# Shaping a minibinder against the acetyltransferase NatE

An isoleucine on one strand of the target met two helices of the starting binder at once, with a glutamate, a leucine and a phenylalanine gathered around it. The target was NatE, the N-terminal methionine N(alpha)-acetyltransferase from Malassezia, and the design was a 65-residue minibinder.

Target sequence: MPTAPPASYEARVKTDTHAPVRRAITARSVVSIADITRNNINQVRKLNEVLLPVTYSQDVYDKVLEEDTNPICKLGLFNDIPVGTICCRLEEGSDKTTWKVYIMTLAVLPTYRCLGVASALLQHILDVAGPSKTFAGRKIECVYLHVQTTNVVARMLYEKFGFELVETLDHYYQSISPASAWVLCKK

Starting binder sequence: QLPGEPSEEQIAELERLEEKLRESNQANGAETGVVNDKDFDAFLKLLQSPPSFEEALKKSAQFAQ

Predicted complex (target, then binder):
Amino acid sequence: MPTAPPASYEARVKTDTHAPVRRAITARSVVSIADITRNNINQVRKLNEVLLPVTYSQDVYDKVLEEDTNPICKLGLFNDIPVGTICCRLEEGSDKTTWKVYIMTLAVLPTYRCLGVASALLQHILDVAGPSKTFAGRKIECVYLHVQTTNVVARMLYEKFGFELVETLDHYYQSISPASAWVLCKK
Amino acid sequence: QLPGEPSEEQIAELERLEEKLRESNQANGAETGVVNDKDFDAFLKLLQSPPSFEEALKKSAQFAQ
Repeated sequence: MPTAPPASYEARVKTDTHAPVRRAITARSVVSIADITRNNINQVRKLNEVLLPVTYSQDVYDKVLEEDTNPICKLGLFNDIPVGTICCRLEEGSDKTTWKVYIMTLAVLPTYRCLGVASALLQHILDVAGPSKTFAGRKIECVYLHVQTTNVVARMLYEKFGFELVETLDHYYQSISPASAWVLCKK
Repeated sequence: QLPGEPSEEQIAELERLEEKLRESNQANGAETGVVNDKDFDAFLKLLQSPPSFEEALKKSAQFAQ
């Protein structure tokens, strides 16, 4: 990797002296990507409940299983264990002949960070529905997301994949601090 | 063991739960990413200890409003 390796880029953010258990890389460490199905959607919900400071309604999870959305929502596995998730949605493009892909969530259990799971999830989404790809009957105009202005680790990951800062919003998040967000976009 | 590092007991318990999750998946015809719900709850509970860990978890995720 000509930039930082995935493992070092995803290094856990430390906030105190009591770090959680970190998985060691061994000769048999395997990262893989799985479809989200009716049989594993509960694992996705539980991961989001642990990892996110916001709670999504059942409508979000119903949409994850819909035909046009399901291929851009994935479960990340480490040695066959669900440890991360990426969930996206489609939005109408500028002129209704294209789609935008919005990444709603990308999250990995801290114990399993720096093992390449988040990078594999993001790369998979870009392979399927990245800019200029044809997905769900239309060309993809861009892929974009919001992230808190304190989340440098996530921003570095996205910039490694060619996303650029296009806007900073002062009051995007309603119930958490900081409320400000970076808008990152890959065209 | 040093303060702030996981104990040998914590590491062993994590490894035990990981193996239990893999075993239940294999026994159930092994759809990828499907694990026993009760075992997964125990797994996630272990990873959320201590309480300050939960706060750090939420600071590093990327998510929509």

Binding was never measured, and all structures and outcomes here are computed predictions. Each round made replacements in the binder and was compared with the parent sequence, meaning the best design up to that point.

## Round 1: Glu31→Lys/Gln62→Glu

Glu31, in a binder loop, hydrogen-bonded to target Thr37 and Asn39. Gln62, on the binder's strand, bonded to the target backbone at Ile103, Leu106 and His146 and to Tyr158, while resting against Leu145 and Val147.

The pair was predicted to boost binding and entered the parent sequence. Lys31 only brushed the target near Ser32 and Asp80, and Glu62 held no steady contact. These contacts did not explain the gain, and neither replacement could be credited alone.

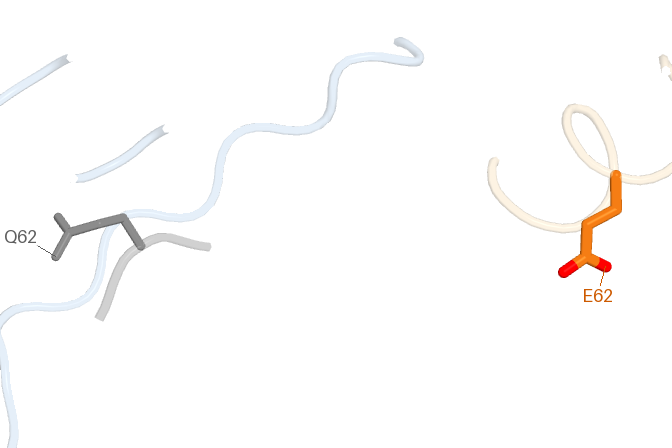
Gln62→Glu, with the old binder laid onto the new pose and no target residue near enough to draw; close-ups show old side chains in gray, new ones in orange and target residues in blue. Each close-up shows one of several predicted models, with close polar atoms joined by dashes; some don't hold up in repeat predictions, and the text doesn't count them.

## Round 2: Gln48→Met

Gln48, on the binder's second helix, lay against target Val50. With methionine there, the modelled interface was about as good as before, and the parent sequence stood.

Met48 reached target Pro110 as well as Val50, but binder Leu47 and Phe53 lost nonpolar contacts. The gains and losses may have cancelled.

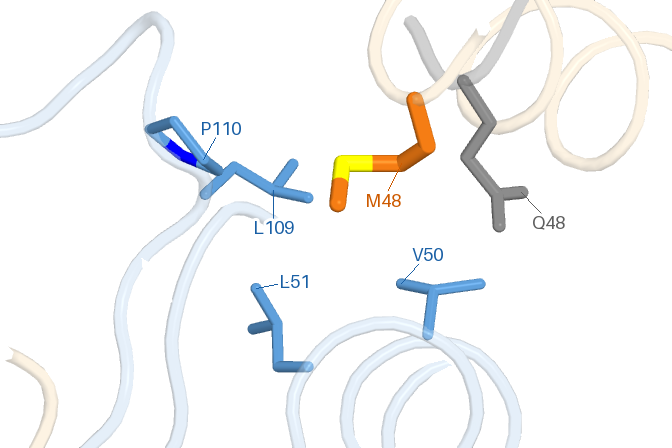
Gln48→Met beside target Val50, Leu51, Leu109 and Pro110.

## Round 3: Val34→Leu/Asp41→Gln

The binder's loop residue Val34 touched target Asn39 and Asn40, while Asp41, on the second helix, formed a salt bridge with target Lys46. The modelled interface deteriorated, and both replacements were dropped.

Leu34 kept the same neighbours, Gln41 merely leaned on the lysine, and the binder shifted position. A neutral amide cannot supply a charge pair, which may account for the loss, although the bulkier leucine could also have contributed.

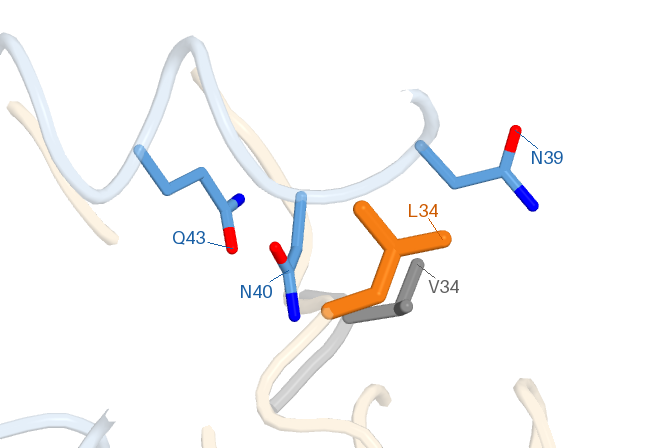
Val34→Leu with target Asn39, Asn40 and Gln43.

## Round 4: Ala61→Val

Ala61, on the binder's strand, had no steady target partner in the parent sequence. Valine left predicted binding essentially unchanged and was not kept. It found no lasting contact either, so its extra nonpolar surface apparently went unused.

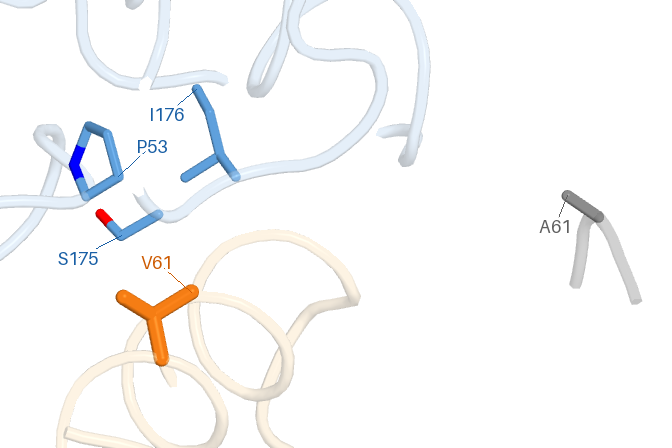
Ala61→Val near target Pro53, Ser175 and Ile176, with the old binder laid onto the new pose.

## Round 5: Pro50→Phe

Pro50 sat in the loop after the binder's second helix, without a consistent target contact. The modelled interface improved, and Phe50 joined the parent sequence.

The ring only grazed target Val21 and Thr111. Nearby, however, binder Phe53 moved from target Val21 to Val50 and Pro110, and farther off binder Asp37 gained a salt bridge with target Lys46. Proline restricts the backbone, so the benefit may have been indirect, with an altered loop letting the adjoining helices settle better.

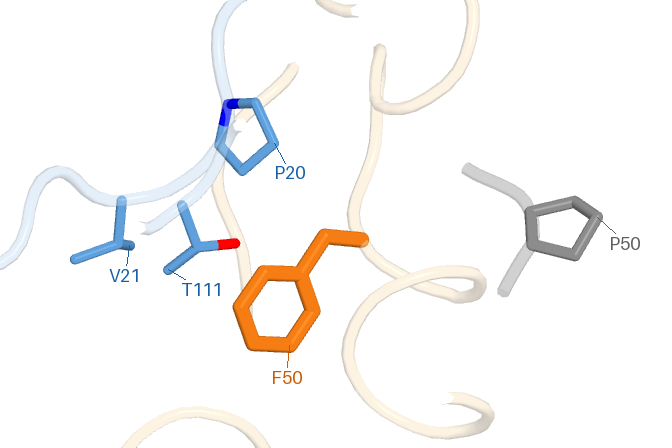
Pro50→Phe near target Pro20, Val21 and Thr111, with the old binder superposed on the new pose.

## Round 6: Leu14→Trp

Leu14, on the binder's first helix, rested against target Arg23. Tryptophan made little difference to predicted binding, so leucine stayed.

Trp14 lay against target Thr111 and Tyr112 and hydrogen-bonded to the tyrosine. It probably exchanged one contact site for another of similar worth.

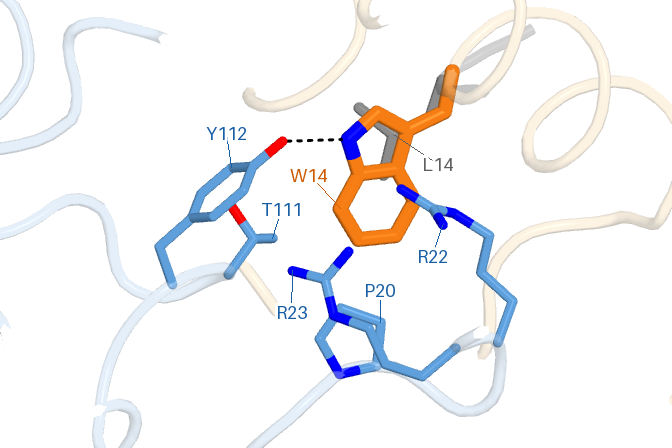
Leu14→Trp among target Pro20, Arg22, Arg23, Thr111 and Tyr112.

## Round 7: Asp37→Glu

On the binder's second helix, Asp37 hydrogen-bonded to target Gln43 and paired with Lys46. The modelled interface held level, and the parent sequence was retained.

Glu37 bonded to target Asn42 instead. With several polar groups close together, this target helix seemed able to offer the longer acid an alternative partner.

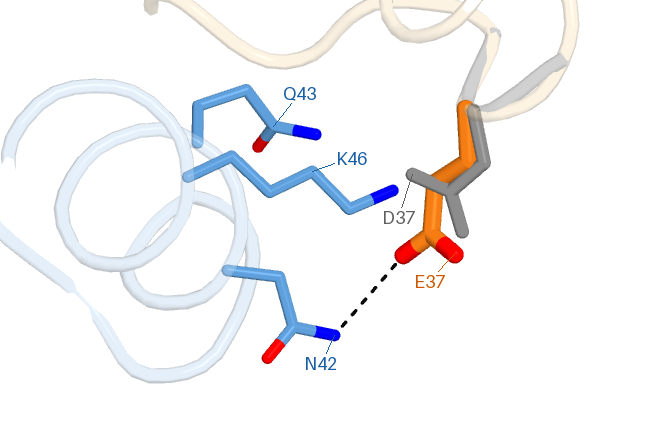
Asp37→Glu facing target Asn42, Gln43 and Lys46.

## Round 8: Phe40→Tyr/Phe43→Ile

Both phenylalanines projected from the binder's second helix. Phe40 nestled among target Gln43, Lys46, Leu47 and Pro82, and Phe43 covered target Ile81, Leu109 and Tyr112. Together the replacements were predicted to diminish binding, and they were set aside.

Tyr40 preserved its contacts and added a hydrogen bond to the backbone of target Pro82, whereas Ile43 scarcely reached target Tyr112. The shorter, branched side chain probably left a hydrophobic patch uncovered, though a cost from burying the tyrosine hydroxyl could not be excluded.

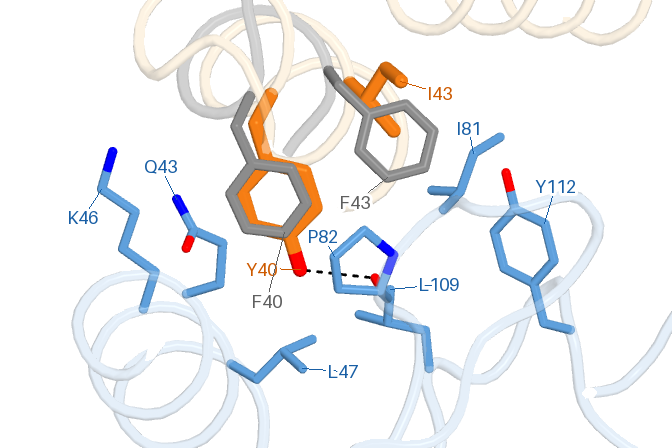
Phe40→Tyr/Phe43→Ile with target Gln43, Lys46, Leu47, Ile81, Pro82, Leu109 and Tyr112.

## Round 9: Val35→Gly/Phe63→Leu

Val35, in a binder loop, sat against target Gln43 and Pro82. Phe63, on the strand, only skimmed target Leu106, His146 and Asn151. This pair caused the modelled interface to deteriorate and was not carried forward.

Gly35 made no steady contact, Leu63 met target Pro53 and Ile176, and the binder shifted, losing contacts along its first helix. Glycine removes a side chain and loosens the backbone, a plausible cause, but its effect was not separated from that of Leu63.

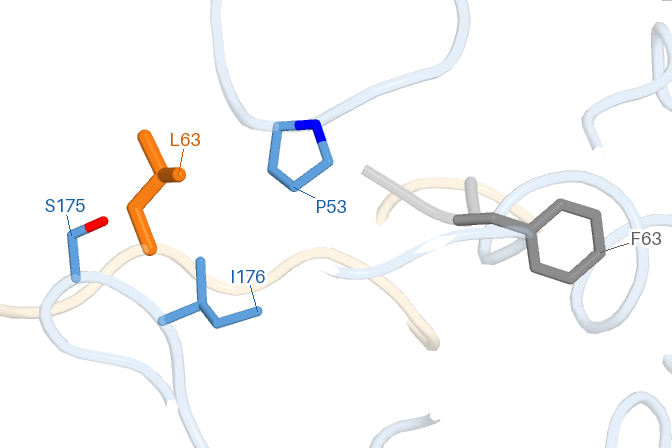
Phe63→Leu near target Pro53, Ser175 and Ile176, with the old binder laid onto the new pose.

## Round 10: Leu21→Glu

Leu21, on the binder's first helix, pressed against target Ile81. Glutamate was predicted to diminish binding sharply, and the parent sequence kept its leucine.

Glu21 hardly reached the isoleucine. Along the same helix, Glu18 lost its salt bridge with target Arg23, and Arg22 and Asn25 parted from target Asn79 and Asp80. A carboxylate is costly to strip of water beside a hydrocarbon, which likely loosened this stretch of the helix from the target.

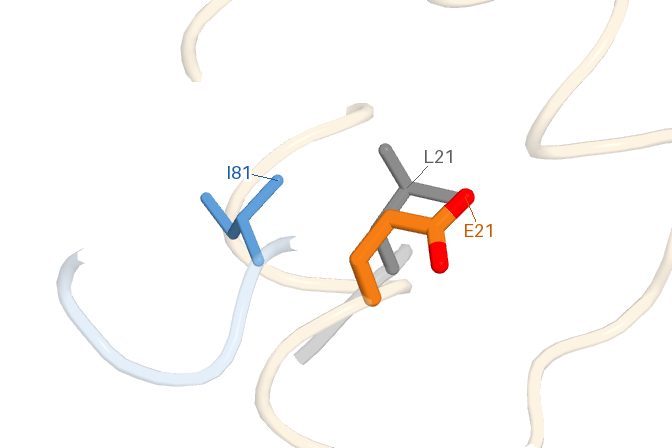
Leu21→Glu next to target Ile81.

## Round 11: Glu62→Gln

Glu62, on the binder's strand, made just a backbone hydrogen bond to target Asn151. Restoring the starting glutamine improved the modelled interface, and this variant became the parent sequence.

Gln62 again bonded to the target backbone at Ile103, Leu106 and His146 and to Tyr158, fitting against Leu145 and Val147. Binder Ser60 also paired with the backbone of target Val108. An amide can donate hydrogen bonds to backbone carbonyls while a carboxylate cannot, which probably suited this pocket. The gain in round 1 may therefore have come from Lys31, although that replacement was never tested alone and Phe50 had arrived since.

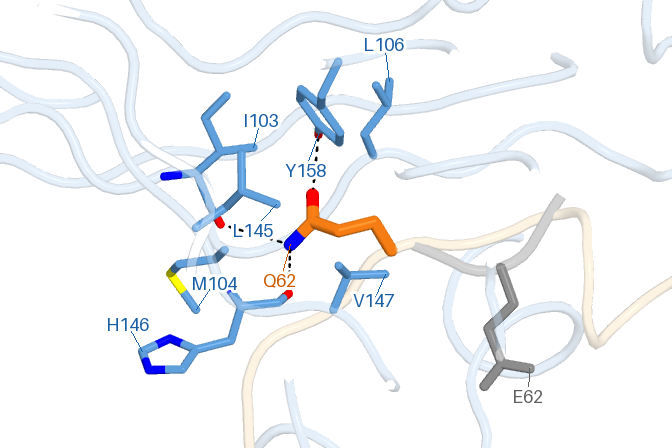
Glu62→Gln among target Ile103, Leu106, Leu145, His146, Val147 and Tyr158, with the old binder superposed on the new pose.

## Round 12: Ala61→Trp

Binder Ala61 now touched target Ala107 and bonded through its backbone to target Asn151. Predicted binding stayed much the same with tryptophan, so alanine remained.

Trp61 reached target Leu52, Pro53, Gln148 and Ile176, but binder Ser60 gave up its backbone pairing with target Val108 for other bonds. There appeared to be room for bulk here, with no net reward for it.

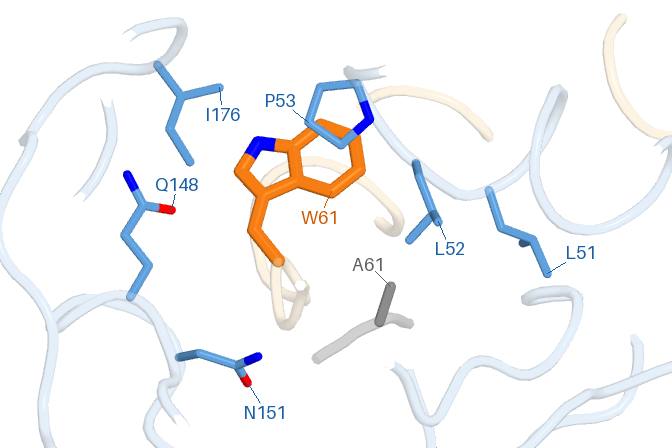
Ala61→Trp near target Leu52, Pro53, Gln148, Asn151 and Ile176, with the old binder laid onto the new pose.

## Round 13: Asp37→Ser

In this parent sequence, Asp37 on the second helix hydrogen-bonded to target Gln43. The modelled interface neither improved nor deteriorated appreciably, and serine was not adopted.

Ser37 bonded to target Lys46. Taken with round 7, this suggested that polar side chains of different length and charge could serve here.

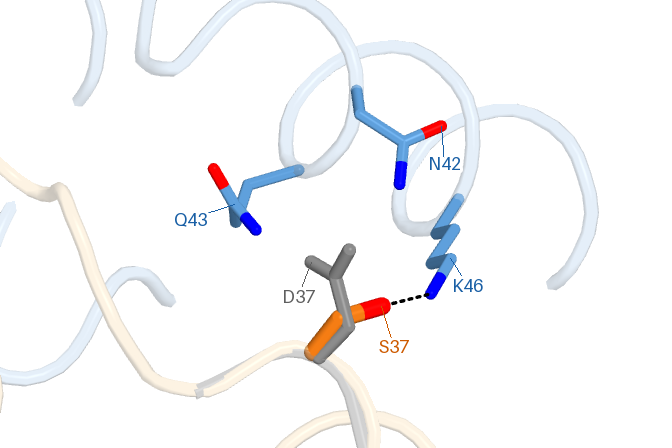
Asp37→Ser with target Asn42, Gln43 and Lys46.

## Round 14: Leu44→Thr

Leu44, on the binder's second helix, contacted target Lys46, Val50 and Leu109. The replacement had no clear effect on predicted binding and was left out.

Thr44 still met target Lys46 and Val50 but fell short of Leu109. That contact may have been dispensable because binder Phe43 and Leu47 also covered the same leucine.

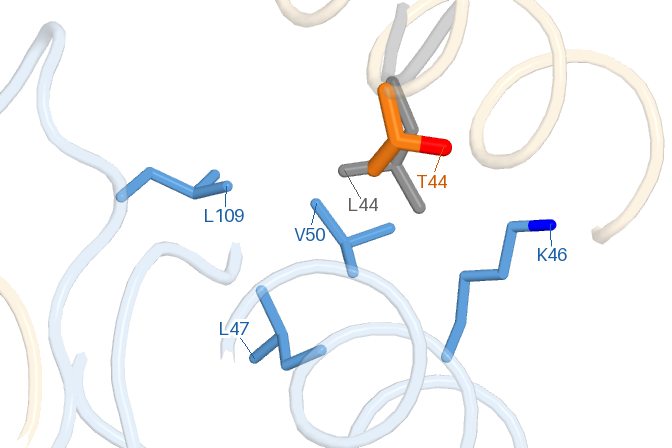
Leu44→Thr against target Lys46, Leu47, Val50 and Leu109.

## Round 15: Ala56→Asp

Ala56, on the binder's third helix, lay against target Pro110. With aspartate the modelled interface fared about equally, leaving the parent sequence in place.

Asp56 kept that contact and added target Pro20. The position was perhaps exposed enough for the charge to stay in water.

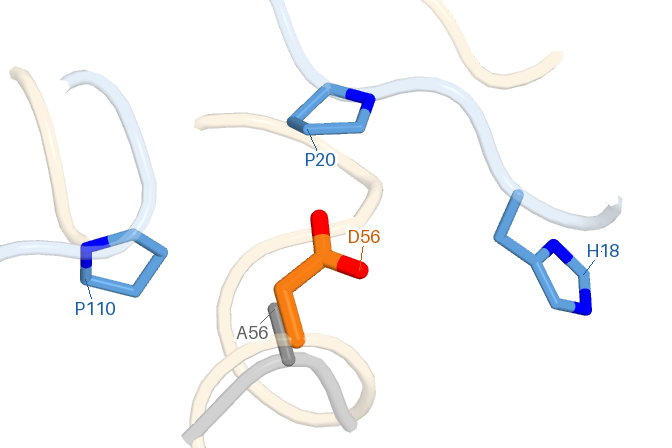
Ala56→Asp near target His18, Pro20 and Pro110.

## Round 16: Lys59→Leu

Lys59, also on the binder's third helix, lay along target Arg113 and Val153. Predicted binding barely moved, and lysine was retained.

Leu59 touched only the valine, suggesting that a nonpolar contact sufficed and the positive charge added little.

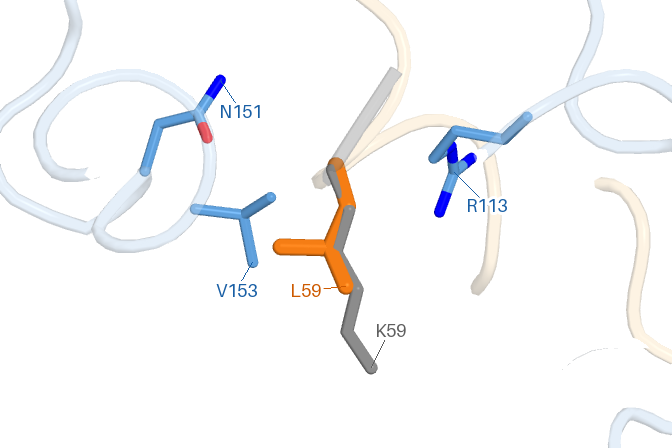
Lys59→Leu beside target Arg113, Asn151 and Val153.

## The best design and what the target favored

The best design came from round 11. It differed from the start by Glu31→Lys/Pro50→Phe, with position 62 back at glutamine. Its modelled interface was greatly improved over the start and was predicted with confidence.

Final binder sequence: QLPGEPSEEQIAELERLEEKLRESNQANGAKTGVVNDKDFDAFLKLLQSFPSFEEALKKSAQFAQ

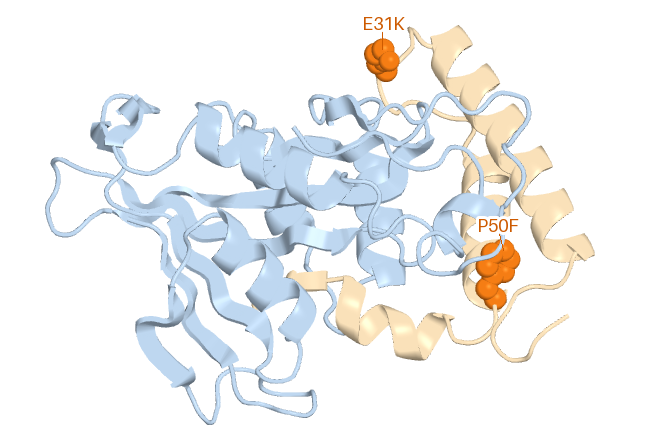
The whole final complex, with the target pale blue, the binder pale orange and the side chains that differ from the start as orange spheres.

The predictions favored hydrophobic cover for target Ile81 and its surroundings, most clearly from binder Leu21. Binder Phe40 and Phe43 extended that cover, while Val35 met target Pro82 and Asp41 paired with target Lys46, although these four were tested only in double replacements. On the binder's strand, the models preferred a neutral amide at 62, able to bond to the target backbone and Tyr158. They also favored phenylalanine over proline at 50, and possibly lysine at 31.

Binder positions 14, 37, 44, 48, 56, 59 and 61 tolerated the replacements tried, without predicted benefit even where new contacts appeared. The models argued most strongly against an acid at 21. They also disfavored an acid at 62, and paired changes that included shrinking Phe43, stripping Val35 of its side chain or neutralizing Asp41.